Uracil-DNA glycosylase-like domain-containing protein, from Campylobacterota, poses an awkward chemical problem. The site is built mostly of loops, where hydroxyls, amides and charges mingle with greasy side chains. A binder must cover the nonpolar patches without stranding the polar groups beside them.

Target sequence: MKEFHPFEPFIDKESKVLILGSFPSFASLEIGFYYGHPQNQFWKIVADVFKQKVPDTLEEKKEFLKRHHIALWDMVKGCIRENSLDSSLSSIEVNDIEKLLKTYPNIEVIFFTGRKSQQLFEKQFSHVNLPRYYLPSPSPAYRAMSFEEKVQQWKKILDYIDEVTSPNMKKKAIVSSGRKTG

Starting 64-residue minibinder: MTEEELIKYYVEKYREFLREKGYDPNGPITEEILDLYAEEVEDSGDEDGADAFGDLEKELKKEQ

Folding the sequences together gives this model.
């Protein structure tokens, strides 16, 4: 097959928070969505942060992100992998984060789920005028911090999603008088 | 890439790491060495390797 398939960003016009990993995960691509490995703590961490049920299905995960105005992408556009056993990372090209931010102007903050993603971002996009923060990695390899400690660090996200995690944001939910499906 | 191929790839990456750090690539597997390699994997940004770390540890310990 001549074509590689980097993950597309998961994002919409209402997204406020952009969470960036470093390299696209081929295991997650086979599962069909970000952070899909069973041992990765991402979904458990964000569910705890927002005090909601851990999403399990692809549709639940997408709905969770939309509800909380969270966008996902990676810094690296992709490595060409014609031979799965001889993967080389020397051909690194980063995604155009600046173009993404111009297309989605409601993004107010960037979070990095690893030191590598932060390093890549600052190397090429240090001029971007948005606050941005490192978060402890949700992977099983990051063992220096307990799950509860990771959740505490990840709560920084709530500073940028004021009460929006609540089903009833008082200022705006009162105007609509409930969330009927029609 | 198959799960078996991925594990074999990461075993070789682990041995390369040991050689670079001056350890015997076939030496004893200790928690200190595993923690050092876990930090290397996290610093590399390789999410597949980081997610596979538990499987790697299990594979390495089978060979003792």
């Amino acid at each position: 097959m001549k074509e590689f398939h980097p993950f597309e960003p998961f994002i919409d016009k209402e997204s406020k928070v952009l969470i960036l990993g470093s390299f696209p995960s081929f295991a997650s691509l086979e599962i069909g969505f970000y952070y899909g490995h069973p041992q990765n703590q991402f979904w458990k961490i964000v569910a705890d942060v927002f005090k909601q049920k851990v999403p399990d299905t692809l549709e639940e995960k997408k709905e969770f992100l939309k509800r909380h105005h969270i966008a996902l992408w990676d810094m690296v556009k992709g490595c060409i992998r014609e031979n799965s056993l001889d993967s080389s990372l020397s051909s690194i090209e980063v995604n155009d984060i600046e173009k993404l931010l111009k297309t989605y102007p409601n993004i107010e903050v960037i979070f990095f789920t690893g030191r590598k993603s932060q390093q890549l971002f600052e190397k090429q996009f240090s001029h971007v005028n948005l606050p941005r923060y490192y978060l402890p990695s949700p992977s099983p390899a990051y063992r220096a911090m307990s799950f509860e400690e990771k959740v505490q660090q990840w709560k920084k996200i709530l500073d940028y999603i004021d009460e929006v995690t609540s089903p009833n944001m008082k200022k705006k939910a009162i105007v609509s008088s409930g969330r009927k499906t029609g | 890439m198959t799960e078996e191929e991925l594990i074999k790839y990461y075993v070789e990456k682990y041995r390369e790491f040991l050689r670079e750090k001056g350890y015997d690539p076939n030496g004893p597997i200790t928690e200190e060495i595993l923690d050092l390699y876990a930090e290397e994997v996290e610093d590399s940004g390789d999410e597949d390797g980081a997610d596979a770390f538990g499987d790697l540890e299990k594979e390495l310990k089978k060979e003792q």

Every structure and binding outcome here is computed, not measured. Each variant is built on the baseline, the best design so far, and compared with it.

## Variant 1

Problem. The mutations are E to H at position 40, A to G at position 50 and G to A at position 54. E40 has no steady contact, A50 grazes target S139, P140 and A141, and G54 grazes target Q39. If only improvements are worth making, does this qualify?

Solution. It qualifies: predicted binding goes up, and all three enter the baseline. G50 hydrogen-bonds through its backbone to target S139, perhaps because losing the methyl allows a closer approach. Binder E47 gives up a hydrogen bond to target S22, escapes the like charge of target D74 and settles against target S25. H40 and A54 add no contacts.

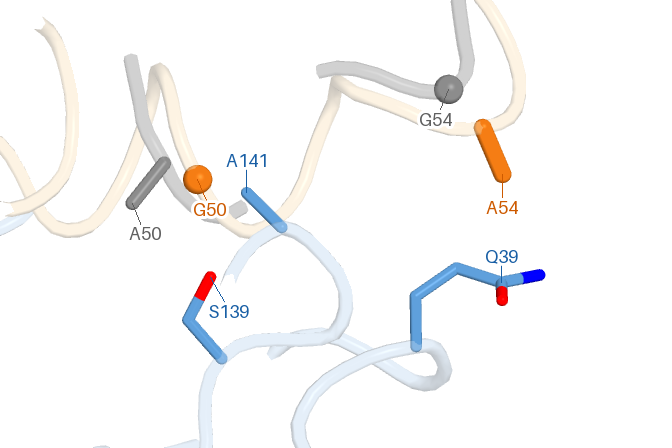
A to G at position 50 and G to A at position 54 near target Q39, S139 and A141, with old side chains gray, new ones orange and target residues blue. Here and below, any dashes link polar atoms that lie close in one sampled model; the description keeps to bonds found in a majority of the models.

## Variant 2

Problem. Take L to E at position 34, E to Y at position 42 and E to Y at position 57. L34 and E57 brush target R143, while E42 hydrogen-bonds to target S137 and S139 and rests on A141 and Y142. Before ordering this, should we expect it to hurt?

Solution. Yes, predicted binding suffers badly, and the baseline stays. No reliable binding arrangement emerges. A tyrosine ring may be too bulky at position 42, though the other mutations could contribute.

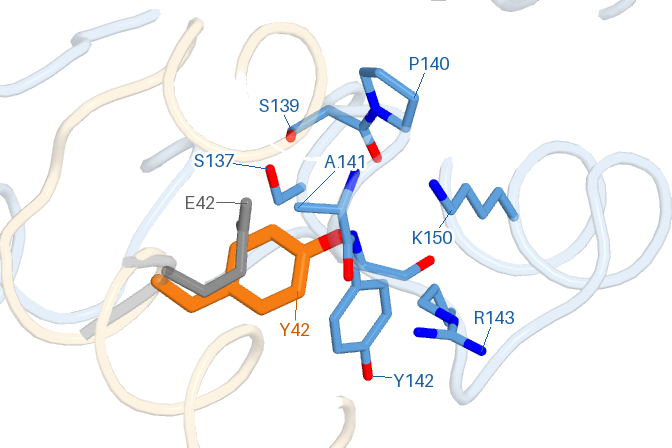
E to Y at position 42, overlaid on the baseline pose near target S137, S139, A141 and Y142.

## Variant 3

Problem. Binder E47 lies against target S25 and Y35, D48 hydrogen-bonds to target S25 and the backbone of F26 and A27, and G50 bonds to target S139. Is there any benefit from E to K at position 47, D to N at position 48 and G to Y at position 50?

Solution. None; the set is a large predicted liability and is dropped. The binder's placement becomes uncertain. Plausibly, asparagine accepts hydrogen bonds less well than aspartate, or tyrosine crowds the space around glycine.

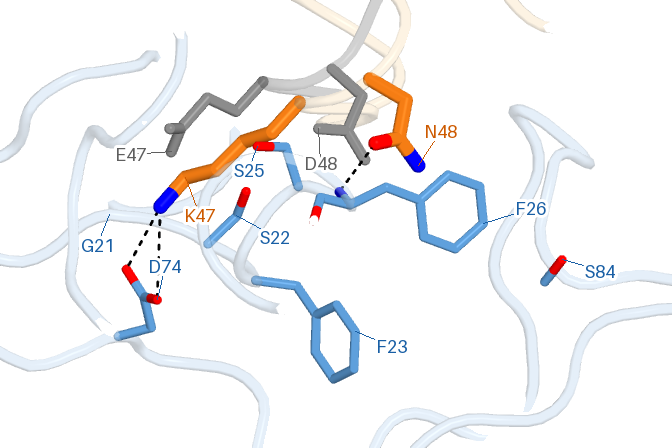
E to K at position 47 and D to N at position 48 near target S22, S25 and F26.

## Variant 4

Problem. Consider S to G at position 44, E to L at position 47 and A to Q at position 54. S44 skims target F23 and K116, E47 meets target S25 and Y35, and A54 skims target Q39. Should this bind worse than the baseline?

Solution. Yes, it is predicted to be far worse and is set aside. With no dependable pose, contacts cannot explain why. Glycine may loosen the end of the second helix, or branched leucine may fit poorly.

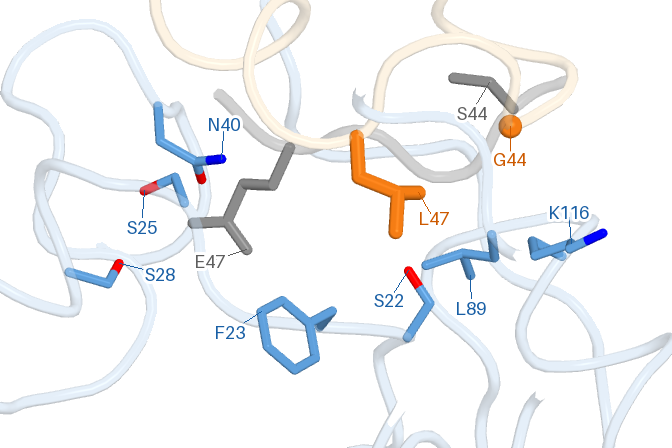
E to L at position 47 and S to G at position 44 near target F23, S25 and K116.

## Variant 5

Problem. The mutations are I to T at position 33, E to D at position 42 and E to K at position 57. I33 has no lasting contact, E42 spans target S137, S139, A141 and Y142, and E57 grazes target R143. Does this cost anything?

Solution. Yes, much predicted binding is lost, so the baseline stands. The complex cannot be modelled with confidence. Aspartate keeps the charge but is one carbon shorter, so it may cover target A141 and Y142 less well.

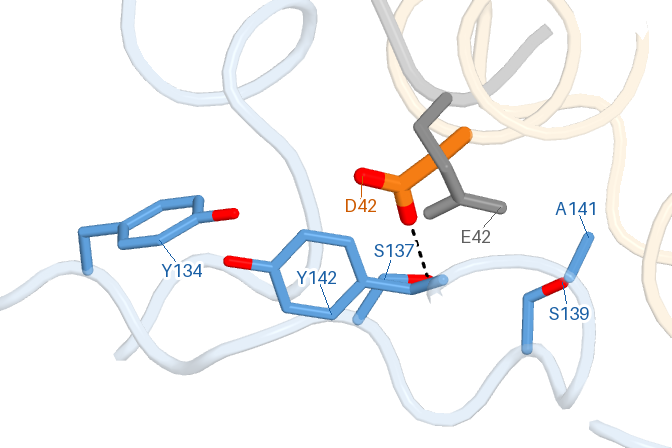
E to D at position 42 near target S137, S139, A141 and Y142.

## Variant 6

Problem. Binder E31 forms a salt bridge with target R143, which L34 lightly touches. Do E to L at position 31 and L to N at position 34 qualify as an improvement?

Solution. They don't; predicted binding falls sharply, and neither is kept. No trustworthy pose remains. Leucine cannot pair with arginine's charge, which is a likely cause.

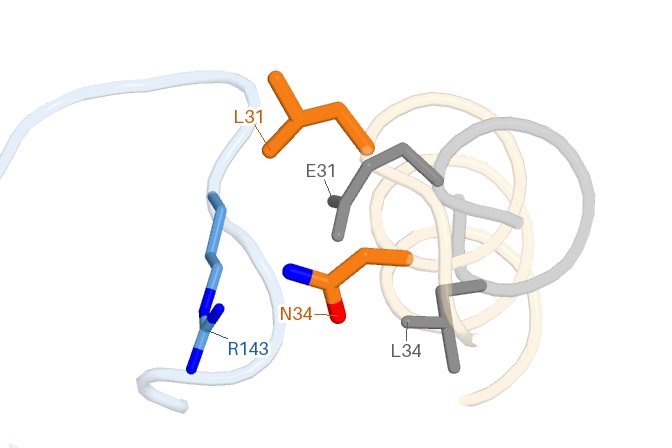
E to L at position 31 and L to N at position 34 beside target R143.

## Variant 7

Problem. Take E to L at position 42, E to M at position 47 and A to T at position 52. E42 bonds to target S137 and S139 and rests on A141 and Y142. E47 meets target S25 and Y35, and A52 has no steady contact. Would these hurt binding?

Solution. No, they are predicted to help, and they join the baseline. L42 and M47 preserve the packing, and T52 brushes target H37. Binder M1 now meets target F26 and binder E3 bonds to target H37, while D48 loses its bond to target A27. The serine bonds at position 42 prove dispensable here, perhaps because nonpolar side chains shed water more cheaply than carboxylates.

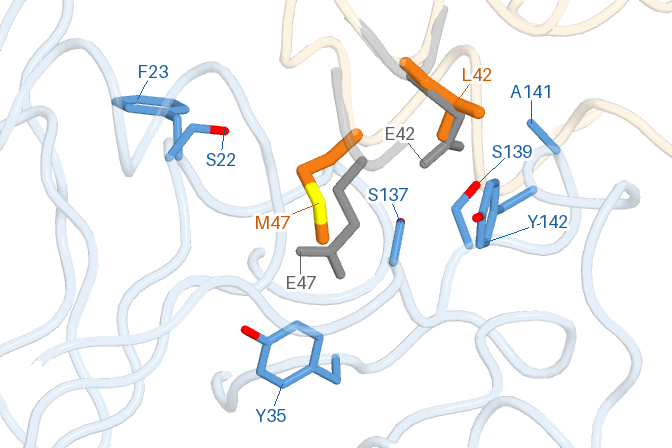
E to L at position 42 and E to M at position 47 near target Y35, A141 and Y142.

## Variant 8

Problem. Binder Y9 hydrogen-bonds to the backbone of target L85, D86 and S87, A38 sits against target A141, and D55 bonds to target Q39. Any benefit from Y to R at position 9, A to L at position 38 and D to Y at position 55?

Solution. None: modelled binding is far weaker, and the variant is discarded. Its docking is unresolved. All three mutations disturb existing contacts, and leucine may overfill the space against target A141.

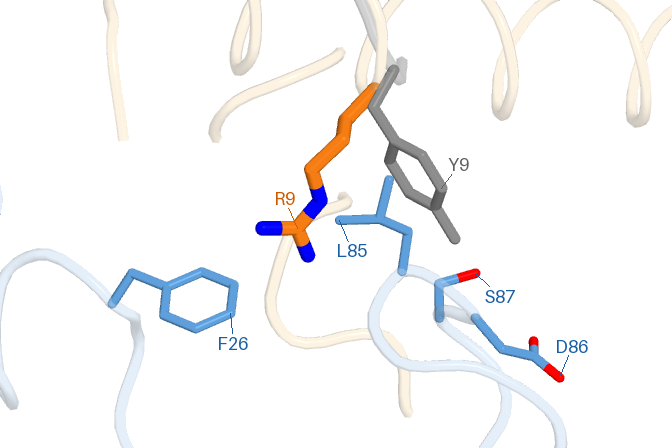
Y to R at position 9, overlaid on the baseline pose near target L85, D86 and S87.

## Variant 9

Problem. Consider E to R at position 57 and E to Q at position 63. E57 grazes target R143, and E63 has no steady contact. Should the variant bind worse?

Solution. No, it is expected to bind better and becomes the baseline. The contacts do not explain this: R57 puts a like charge near target R143, and Q63 still has no stable partner.

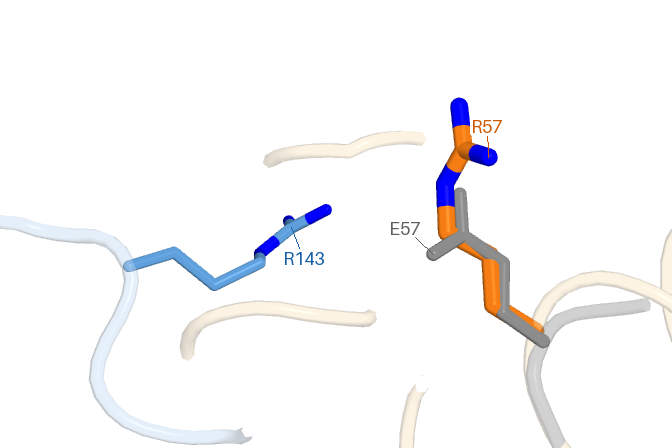
E to R at position 57 beside target R143.

## Variant 10

Problem. Binder E31 pairs with target R143, and G50's backbone bonds to target S139. Is there a cost to E to L at position 31 with G to A at position 50?

Solution. Yes, a large predicted loss, so neither is carried forward. Both interactions fade to glancing touches. The binder shifts, parting E3 from target H37 and M47 from target Y35. Both variants carrying L31 fare badly, which suggests the salt bridge matters, though neither isolates it.

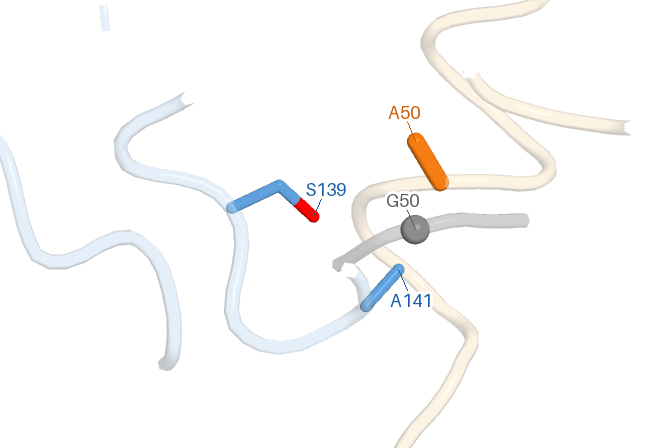
G to A at position 50 near target S139 and A141.

## Variant 11

Problem. Binder Y9 now rests on target L85, and the backbone of loop residue G45 bonds to target S22. Do Y to N at position 9 and G to K at position 45 earn a place?

Solution. They don't; predicted binding drops steeply, with no credible pose. Asparagine offers much less packing surface than tyrosine, and the loop may need glycine's small size and backbone freedom.

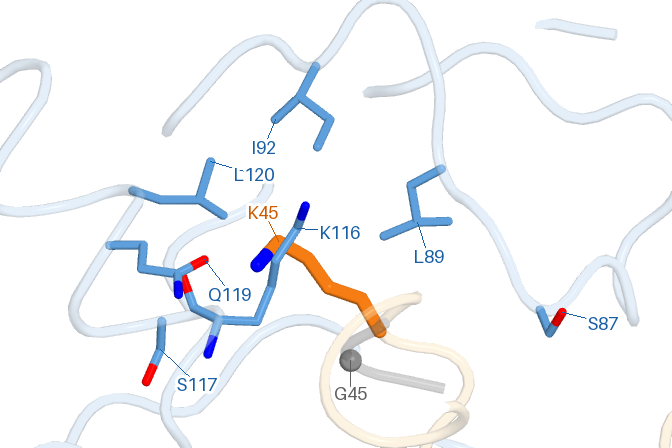
G to K at position 45, overlaid on the baseline pose near target L89, K116 and S117.

## Variant 12

Problem. Binder D46 skims target L85 and D86, while D51 lies against target H37 and bonds to N40. Would D to S at position 46 and D to E at position 51 do harm?

Solution. Yes, computed binding suffers greatly, and the baseline is unchanged. The pose is too uncertain to read. Glutamate's extra carbon may misplace the group that bonds to target N40.

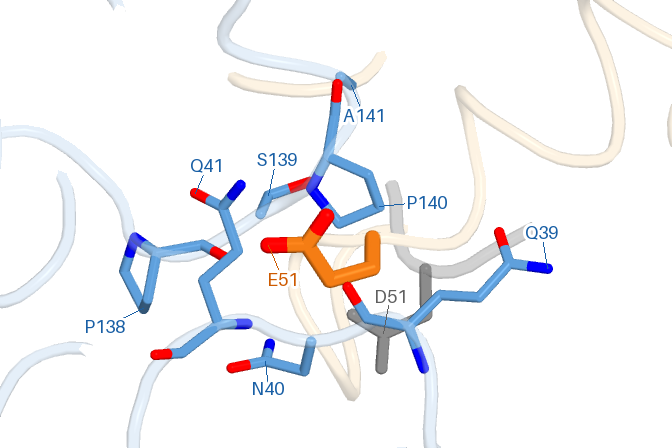
D to E at position 51, overlaid on the baseline pose near target Q39, N40 and Q41.

## Variant 13

Problem. Neither G49 nor L56, in the binder's third helix, steadily touches the target. Any benefit from G to A at position 49 and L to V at position 56?

Solution. Yes, a predicted benefit, and both enter the baseline. A49 brushes target L85, V56 has no steady contact, and binder G50 loses its bond to target S139. These contacts explain little, but alanine may stabilize the helix better than glycine.

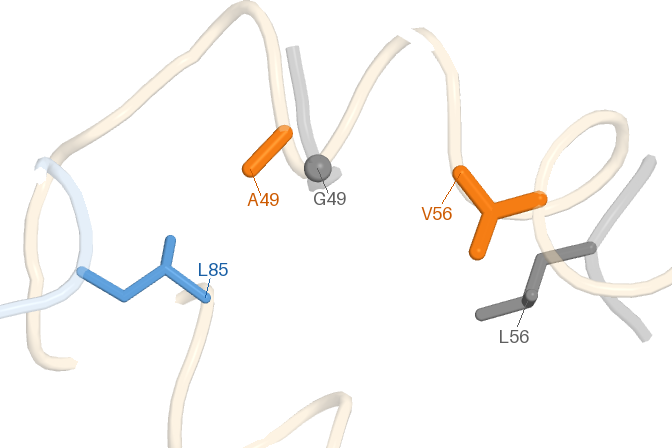
G to A at position 49 and L to V at position 56, with target L85.

## Variant 14

Problem. Binder E3 bonds to target H37, and A49 grazes target L85. With E to H at position 3 and A to M at position 49, should binding be worse?

Solution. Yes, the prediction is far worse, and both are left behind. No convincing complex emerges. Histidine may not replace glutamate's hydrogen bond, and methionine may be too large for position 49.

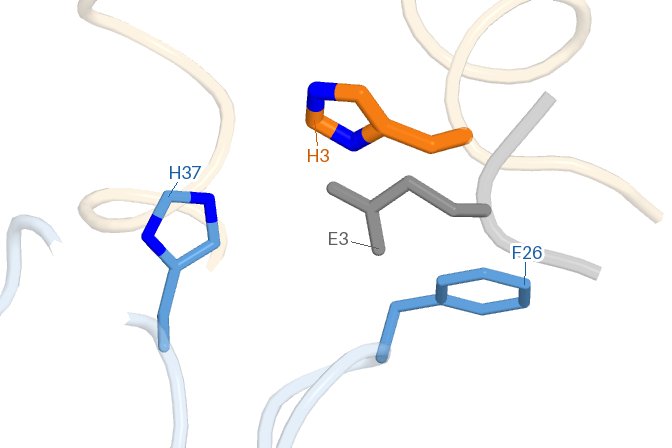
E to H at position 3 near target F26 and H37.

## Variant 15

Problem. Binder L42 covers target A141 and Y142, and G45 bonds to target S22. Do L to G at position 42 and G to T at position 45 cost anything?

Solution. Yes, predicted binding falls heavily, the pose is indeterminate, and the baseline remains. Glycine removes the packing side chain at position 42, while branched threonine may strain the loop.

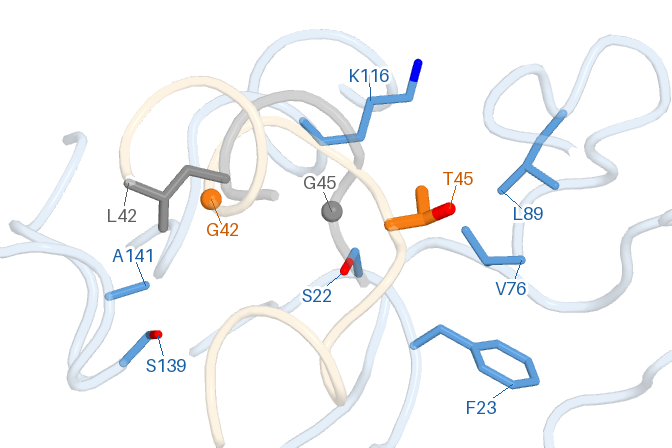
L to G at position 42 and G to T at position 45 near target S22, S139 and A141.

## What the predictions favor

The best design is variant 13, which also carries the mutations of variants 1, 7 and 9. It has a confidently modelled interface and is predicted to bind far better than the start.

Final sequence: MTEEELIKYYVEKYREFLREKGYDPNGPITEEILDLYAEHVLDSGDMDAGDTFADVRKELKKQQ

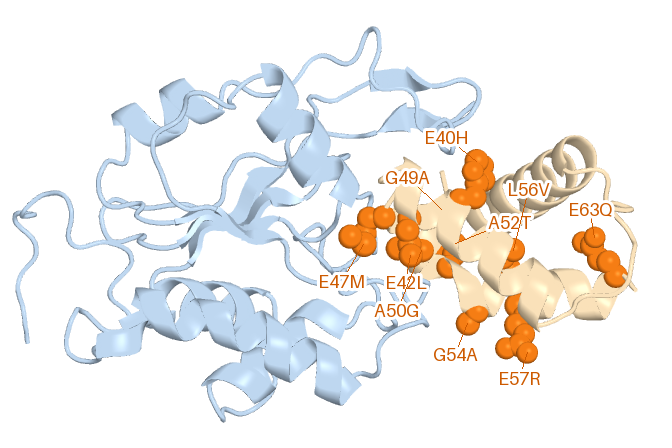
The final complex, with the target pale blue, the binder pale orange and side chains that differ from the start as orange spheres.

Mutations always come in groups here, so individual preferences are inferences. The predictions favor acidic binder residues at the polar anchors: E31 and D35 for target R143, D46 and D48 for target K2, E3 for target H37, D51 for target N40 and D55 for target Q39. D48 also bonds to target S25 and the F26 backbone.

For packing, they favor leucine at binder position 42, with A38 and F53, around target A141, and flexible methionine at 47 against target S25. Binder Y9 both packs and hydrogen-bonds at target S84, while K13, Y37, H40, V41 and S44 surround target L85.

They favor keeping glycine at binder positions 45 and 50 and alanine at 38 and 49. The changes to avoid are added bulk at those positions, loss of the acid at 31 or the tyrosine at 9, and a very short or aromatic side chain at 42.